The target is a bacteriocin from Quinella sp. 1Q7.

Target sequence: MADEKFADEKLTDDELDGVVGGGTMQTIGDSNFLSNRNLIHGQAVDFLSIAFNWNNISKNVDDGWARVGVTCCTVFGSGDNKYWIGGREVSRKEAFAHVLRQQGCSESQIANFDYDGYAGAF

Starting minibinder sequence: SLLKRYRETMRQLDNAKSPEEALEIAKAYKAWSKNFLENTSDEKLRMRGENAYYKVMDAYVEKVQALLAQ

The predicted pose of the binder on its target:
């Protein structure tokens, strides 16, 4: 609360209420998801290093998705990644569910999966 | 305050002149944010703190990529 006298107004600012979307964060979350599902090399997500390794991480994510029949197009910055299965565009949540279903999860397990444990908007 | 620290960090990132400078700014915010969240029990404020962290990290990544592209 020891704010600057006139500039910083927590009370009127909902600037921080929104969920961060965007291909960069979704790609970080996808990297962790695919690694947790044994579809790419395991690597703890390091937000600080990803900026210097973006091309490698993005390619590994694309390759991991391709192994399960999902085409992923990373979108630089704040635009959303796009996902396709068999030429049909699907949501990021549907792409996750596709992997979980292939790995034997029931529809109840898919519905109760911890999507919020992965970075980026769904 | 969360909002004040967030805005200062975003201004620092906007003004960063090298990828290494942006990295140090992000490292400092990550440490601050971790401590903030560990010491905040209010659910709304924790949500805002988490959102702020991701917004800072997104800006950091974009800044580094822009600087490397010059």
């Amino acid at each position: 609360m020891a704010d600057e006298k006139f500039a910083d107004e927590k009370l009127t600012d909902d600037e921080l209420d929104g969920v961060v979307g965007g291909g960069t964060m979704q790609t970080i979350g996808d990297s962790n998801f695919l690694s947790n599902r044994n579809l790419i090399h395991g690597q703890a997500v390091d937000f600080l290093s990803i900026a210097f390794n973006w091309n490698n991480i993005s390619k590994n994510v694309d390759d991991g998705w391709a192994r399960v029949g999902v085409t992923c197009c990373t979108v630089f910055g704040s635009g959303d990644n796009k996902y396709w299965i068999g030429g049909r565009e699907v949501s990021r949540k549907e792409a996750f569910a596709h992997v979980l279903r292939q790995q034997g999860c029931s529809e109840s397990q898919i519905a109760n999966f911890d999507y919020d444990g992965y970075a980026g908007a769904f | 305050s969360l909002l004040k620290r967030y805005r200062e960090t975003m201004r620092q990132l906007d003004n960063a002149k090298s990828p290494e400078e942006a990295l140090e700014i992000a490292k400092a915010y990550k440490a601050w944010s971790k401590n903030f969240l560990e010491n905040t029990s209010d659910e709304k404020l924790r949500m805002r703190g988490e959102n702020a962290y991701y917004k800072v990290m997104d800006a950091y990544v974009e800044k580094v990529q822009a600087l490397l592209a010059q």

All structures and outcomes here are computed rather than measured, with each effect inferred by comparing how predicted interfaces score.

## Trial 1: positions 3, 48 and 60

The binder receives L3F, R48Y and Y60E. Leu3 rests against target Asp8 and Leu16. Arg48 forms a salt bridge with target Asp17, hydrogen-bonds to the Asp13 backbone and touches Leu16, while Tyr60 lies on target Leu48 and Ala51, bonding to the former's backbone.

The variant is expected to be a much weaker binder than the starting design, which remains the incumbent, or best design so far. No reliable pose emerges, but losing a charge pair and placing a carboxylate on a nonpolar patch are both plausible costs.

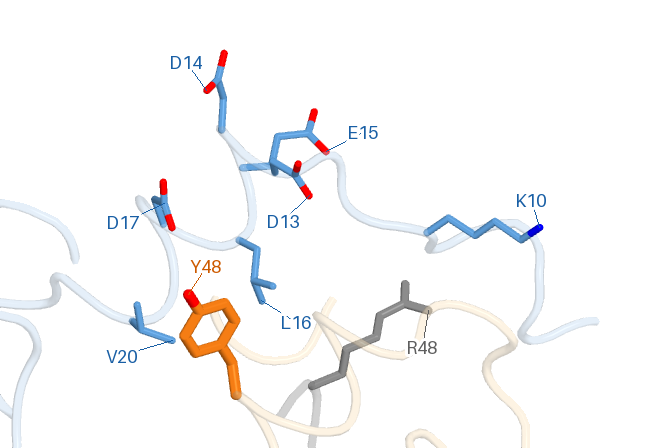
R48Y near target Asp13, Leu16 and Asp17, with the old side chain gray, the new one orange and target residues blue. Only one of the repeated predictions is pictured each time, with dashes for its possible hydrogen bonds; the text follows the consensus of the predictions, so the two can differ.

## Trial 2: positions 26, 48 and 60

A26P alters a second-helix alanine that grazes target Leu48, while R48T and Y60F replace the same arginine and tyrosine.

By the score, this design is inferior. Its placement is uncertain; proline may disturb the helix, and threonine cannot reproduce the salt bridge.

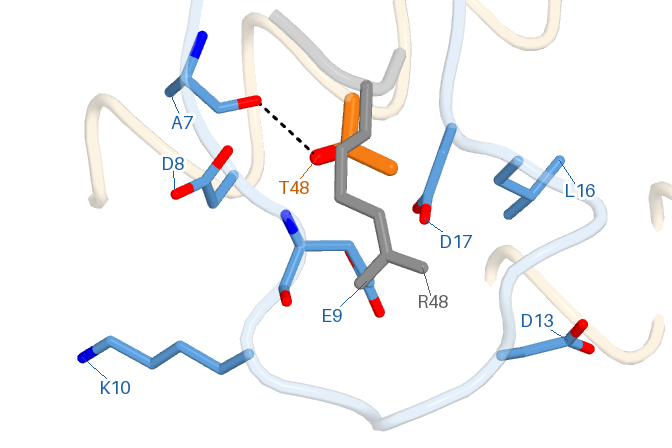
R48T near target Asp13, Leu16 and Asp17.

## Trial 3: positions 54, 55 and 60

Y54M and K55Y accompany Y60F. Binder Tyr54 contacts target Val20 and Phe47, and Lys55 lies along target Leu16 and Val20.

A weaker binder is expected. The model again finds no dependable arrangement, leaving the cause unresolved.

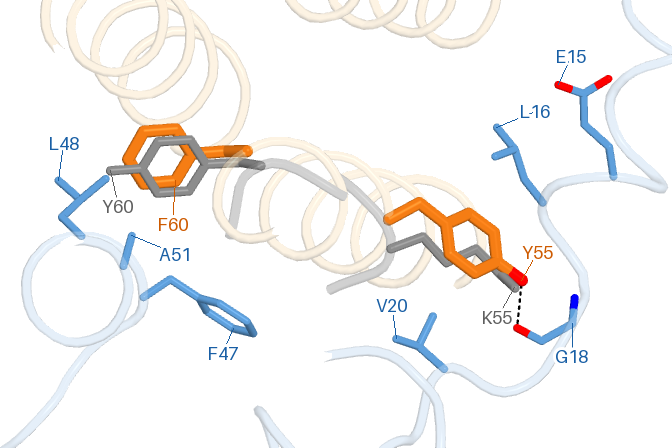
K55Y and Y60F with target Glu15, Leu16, Val20, Leu48 and Ala51.

## Trial 4: positions 54 and 58

Y54L replaces the ring on target Val20 and Phe47, and D58L replaces an aspartate that only brushes target Thr24 and Met25.

The pair is superior by the score and is carried forward. Leu54 keeps the tyrosine's partners and Leu58 settles onto target Thr24 and Met25, although binder Val61 leaves Thr24. Leucine probably suits this largely nonpolar surface better than a charge that is costly to bury.

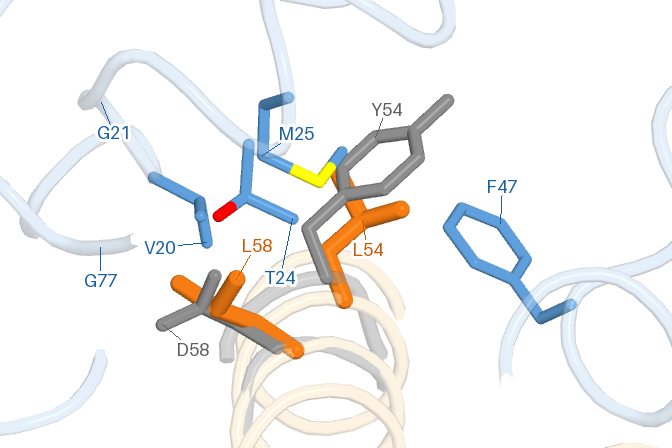
Y54L and D58L against target Val20, Thr24, Met25 and Phe47.

## Trial 5: positions 19, 47 and 61

The substitutions are P19I, M47F and V61Y. Pro19 touches target Phe52, Met47 skims target Leu16 and Asp17, and Val61 sits on target Ala51.

This variant is far inferior by the score. No trustworthy pose is available, though tyrosine might be too bulky for the valine's place.

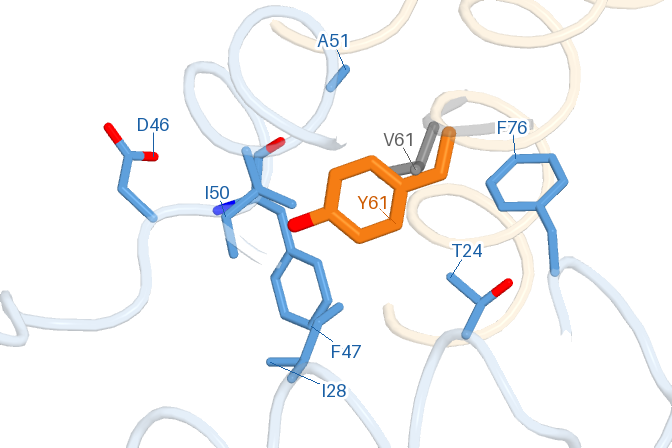
V61Y, overlaid on the incumbent's pose, near target Phe47, Ala51 and Phe76.

## Trial 6: positions 20, 57 and 64

E20N, M57F and V64A change a glutamate at the edge of target Phe52, a methionine on target Phe47 and a valine on target Ala51 and Phe52.

Much weaker binding is expected, and the complex cannot be modelled with confidence. A rigid ring may fit less readily than methionine, and alanine would cover less surface than valine.

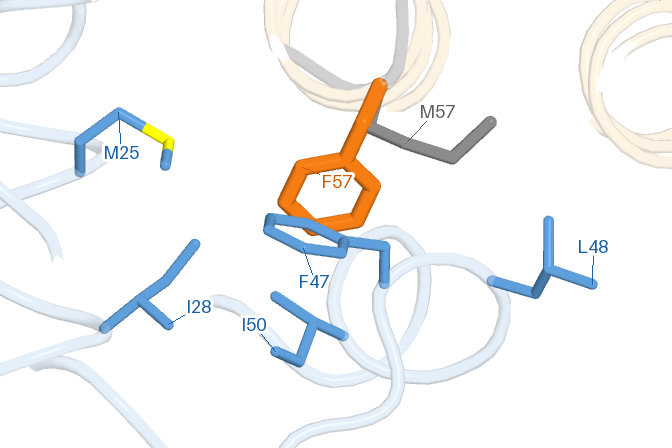
M57F, overlaid on the incumbent's pose, near target Met25, Phe47 and Leu48.

## Trial 7: positions 29, 47 and 59

Y29F, M47R and A59H are made together. Binder Tyr29 and Ala59 have no persistent target partner, and Met47 only skims the target's Leu16 and Asp17.

The result is expected to be a stronger binder and becomes the incumbent. Arg47 grazes target Gly18 and Val19, while Phe29 and His59 make no lasting contact. Elsewhere, binder Asn51, Leu54 and Leu58 gain target Val20, Met25 and Phe47 respectively, while Lys30 and Tyr53 lose packing. The benefit may therefore be indirect.

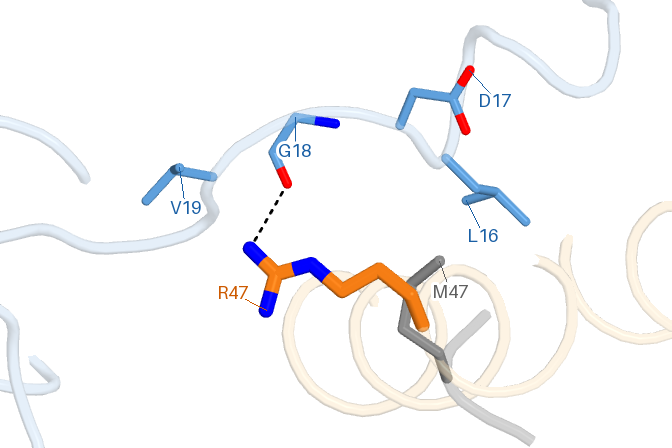
M47R beside target Leu16, Asp17, Gly18 and Val19.

## Trial 8: positions 3 and 47

L3F enlarges a leucine resting on target Leu16, and R47I removes the arginine near target Gly18 and Val19.

The score ranks this design as inferior. Phe3 shifts to target Leu11, Thr12 and Asp13, and Ile47 finds no stable partner. Binder Arg7 loses its salt bridge to target Glu15, and Asn51 and Leu54 give up their recent gains, suggesting a looser fit.

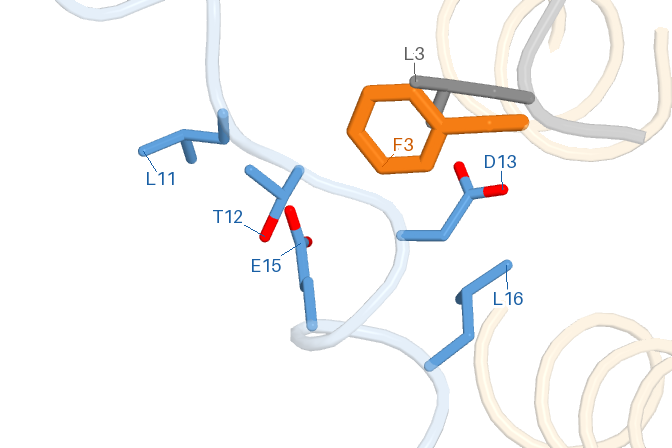
L3F among target Leu11, Thr12, Asp13 and Leu16.

## Trial 9: positions 47, 48 and 58

R47I is combined with R48H and L58A. Arg48 holds target Asp13, Leu16 and Asp17, and Leu58 spans target Thr24, Met25 and Phe47.

This is expected to be a far weaker binder. His48 still touches Leu16 but offers Asp17 a hydrogen bond in place of a salt bridge. Ala58 reaches only Met25, and Ile47 stays disengaged. Reduced charge pairing and thinner packing probably both contribute.

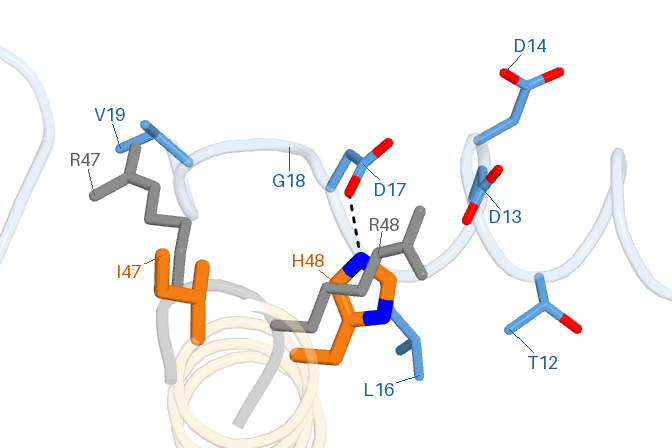
R48H and R47I near target Asp13, Leu16, Asp17 and Gly18.

## Trial 10: positions 54 and 66

L54Y restores tyrosine where leucine contacts target Val20, Met25 and Phe47. A66E changes a residue with no regular target contact.

The variant proves inferior by the score. Tyr54 keeps the same partners and Glu66 gains none, but binder Leu58 loses target Met25, perhaps crowded by the ring.

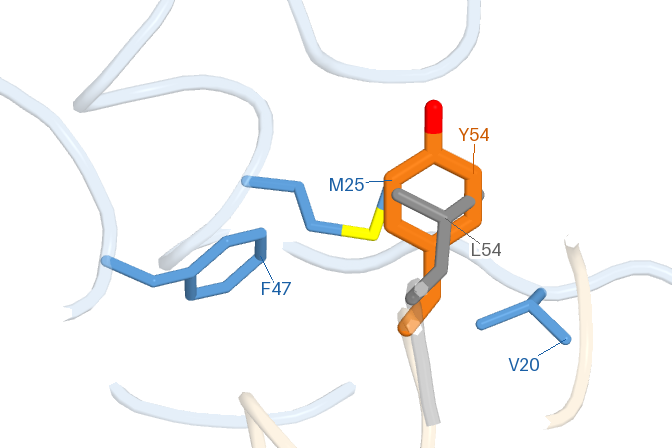
L54Y against target Val20, Met25 and Phe47.

## Trial 11: positions 6, 50 and 60

The substitutions are Y6F, E50R and Y60F. Tyr6 lies on target Glu15 and Leu16, Glu50 has no settled partner, and Tyr60 covers target Leu48 and Ala51, with a hydrogen bond to the Leu48 backbone.

A stronger binder is expected, and the incumbent takes all three. Both phenylalanines preserve the packing, so the lost hydrogen bond appears dispensable. Arg50 reaches target Phe122, binder Leu54 adds target Ala121, and Lys55 bonds to the target's Glu15 backbone, though Lys27 leaves target Leu48. The wider footprint may explain the gain. Y60F also appears in two inferior variants, so its own effect is unknown.

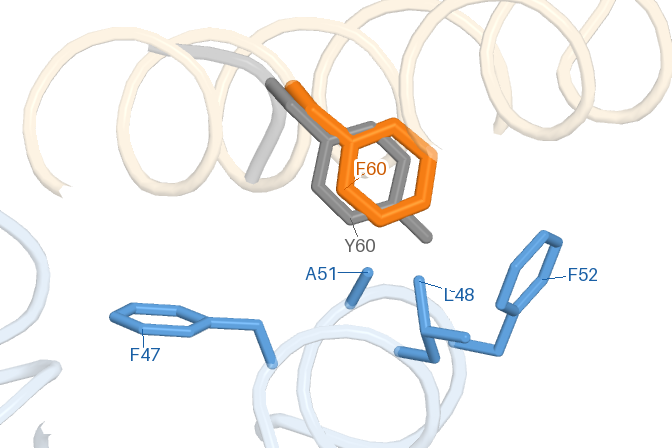
Y60F beside target Phe47, Leu48, Ala51 and Phe52.

## Trial 12: positions 53 and 62

Y53M replaces a tyrosine that now contacts target Phe47 and Phe122, and E62W a glutamate on target Phe76.

By the score, the pair is markedly inferior. Trp62 retains Phe76, but Met53 disengages, and the new contacts of binder Leu54 and Lys55 disappear. Lost aromatic packing is a likely cause.

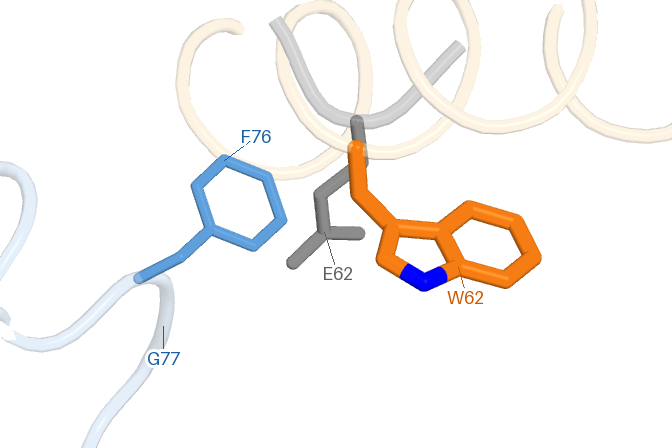
E62W beside target Phe76 and Gly77.

## Trial 13: positions 7 and 53

R7Y replaces the arginine paired with target Glu15, and Y53W enlarges the ring on target Phe47 and Phe122.

The design is expected to bind much more weakly. Tyr7 only hydrogen-bonds to Glu15, binder Phe6 slips off that residue, and Trp53 holds neither phenylalanine. Aromatic character alone therefore seems insufficient at position 53.

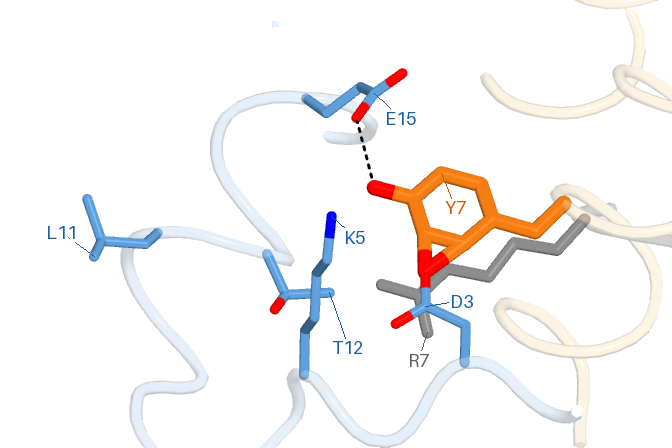
R7Y near target Leu11, Thr12 and Glu15.

## Trial 14: positions 48 and 54

R48I removes an arginine that now forms salt bridges with target Glu9, Asp13 and Asp17. L54A shortens the leucine on target Val20, Met25, Phe47 and Ala121.

The variant is inferior by the score. Ile48 touches Thr12 and Leu16 but cannot pair with the acids, and Ala54 falls short of Phe47 and Ala121. Either loss could be responsible.

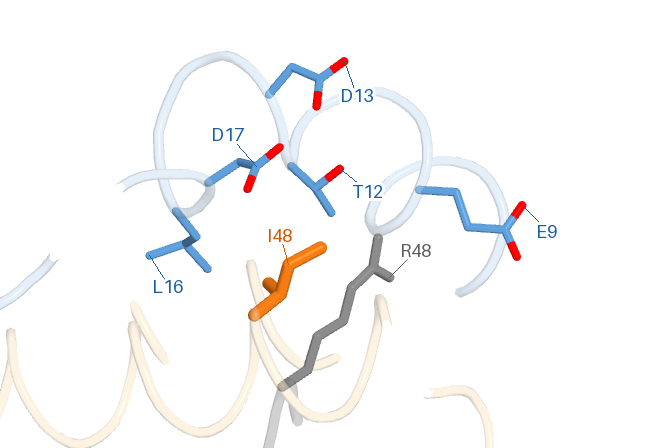
R48I among target Glu9, Thr12, Asp13, Leu16 and Asp17.

## Trial 15: positions 3, 6 and 50

L3M, F6Y and R50K alter residues lying on target Thr12 and Leu16, on Glu15 and Leu16, and on Phe122, respectively.

The score is essentially unchanged, and the incumbent stays. Met3 and Tyr6 preserve the packing, Tyr6 adds a hydrogen bond to Glu15, and Lys50 lets go of Phe122. These effects may be small, or may cancel.

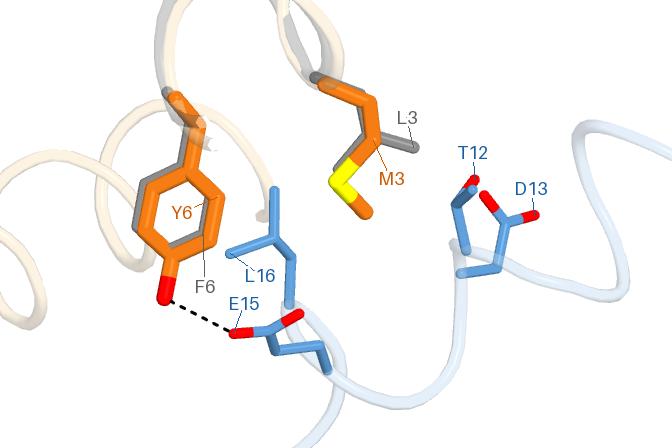
L3M and F6Y near target Thr12, Glu15 and Leu16.

## Trial 16: positions 2, 19 and 55

This trial combines L2W, P19I and K55I. Leu2 touches target Leu16 and Pro19 target Phe52, while Lys55 lies along target Glu15 and Val20, bonding to the Glu15 backbone.

A considerably weaker binder is expected. Trp2 and Ile19 keep their partners, but Ile55 retains only Val20, and binder Leu3 and Phe6 leave target Leu16. Tryptophan's bulk or the missing lysine may unseat the first helix.

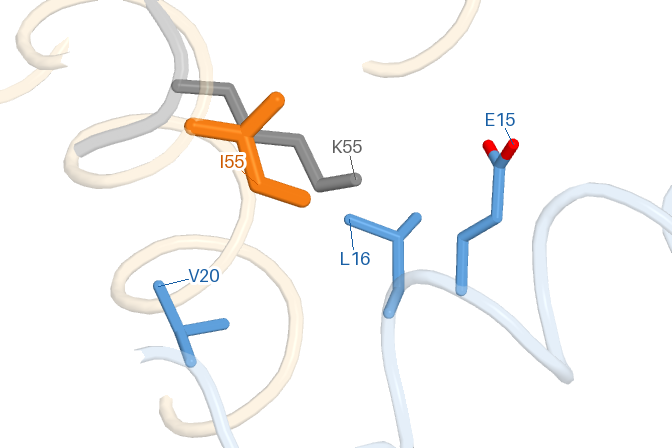
K55I near target Glu15, Leu16 and Val20.

## Trial 17: positions 23, 54 and 58

L23F, L54E and L58F replace three leucines. Leu23 touches target Leu48 and Phe52, while Leu54 and Leu58 share the patch around target Met25 and Phe47.

The combination is far inferior by the score. Phe23 keeps its partners, Glu54 loses Phe47 and Ala121, and Phe58 trades Met25 for Val20, Gly77 and Ser78. New salt bridges form elsewhere, but binder Arg48 loses its bridge to target Asp13. Placing a charge on the nonpolar patch probably outweighs any added contact.

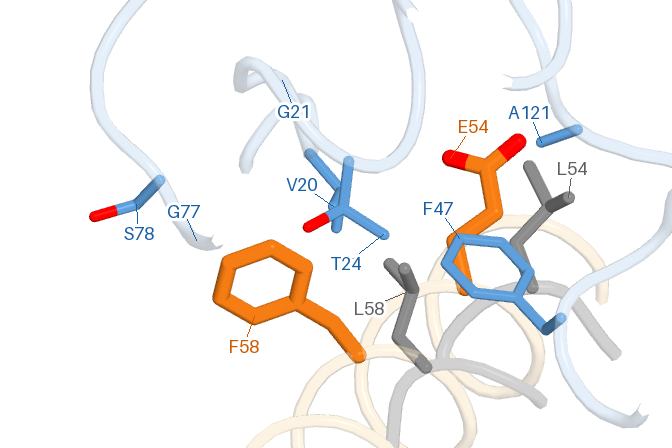
L58F and L54E near target Val20, Thr24, Phe47, Gly77 and Ala121.

## What the predictions favor

The best design comes from trial 11 and carries Y6F, Y29F, M47R, E50R, Y54L, D58L, A59H and Y60F. Its interface is confidently modelled, and it is expected to be a much stronger binder than the starting design.

Final sequence: SLLKRFRETMRQLDNAKSPEEALEIAKAFKAWSKNFLENTSDEKLRRRGRNAYLKVMLHFVEKVQALLAQ

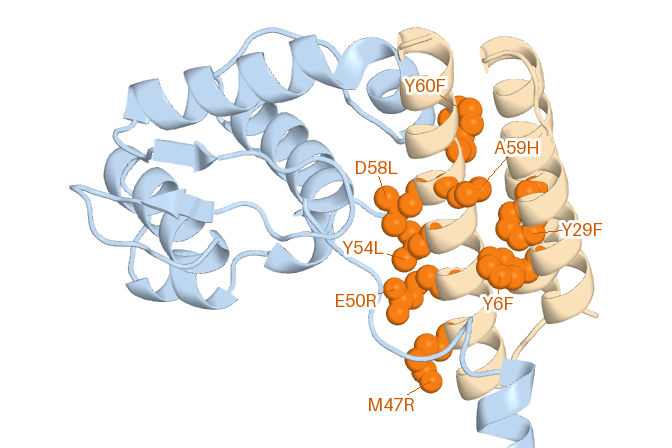
The final complex, with the target pale blue, the binder pale orange and side chains that differ from the start as orange spheres.

Against the target's acidic stretch from Glu9 to Asp17, the predictions favor long, positive side chains at binder positions 7, 48 and 55. Binder Asn51 bonds to the backbone there, and moderately sized nonpolar residues at 2 and 3, with phenylalanine or tyrosine at 6, cover target Leu16.

The surface formed by target Val20, Met25 and Phe47 favors leucine at binder positions 54 and 58, flanked by Tyr53 and Met57. Binder Leu23, Phe60, Val61 and Val64 extend the nonpolar contact across target Leu48, Ala51 and Phe52.

The predictions discourage acidic residues or alanine on this surface, loss of the positive charges facing the acids, and larger rings where a smaller side chain already fits. Because every trial combines substitutions, these preferences remain inferences about individual positions.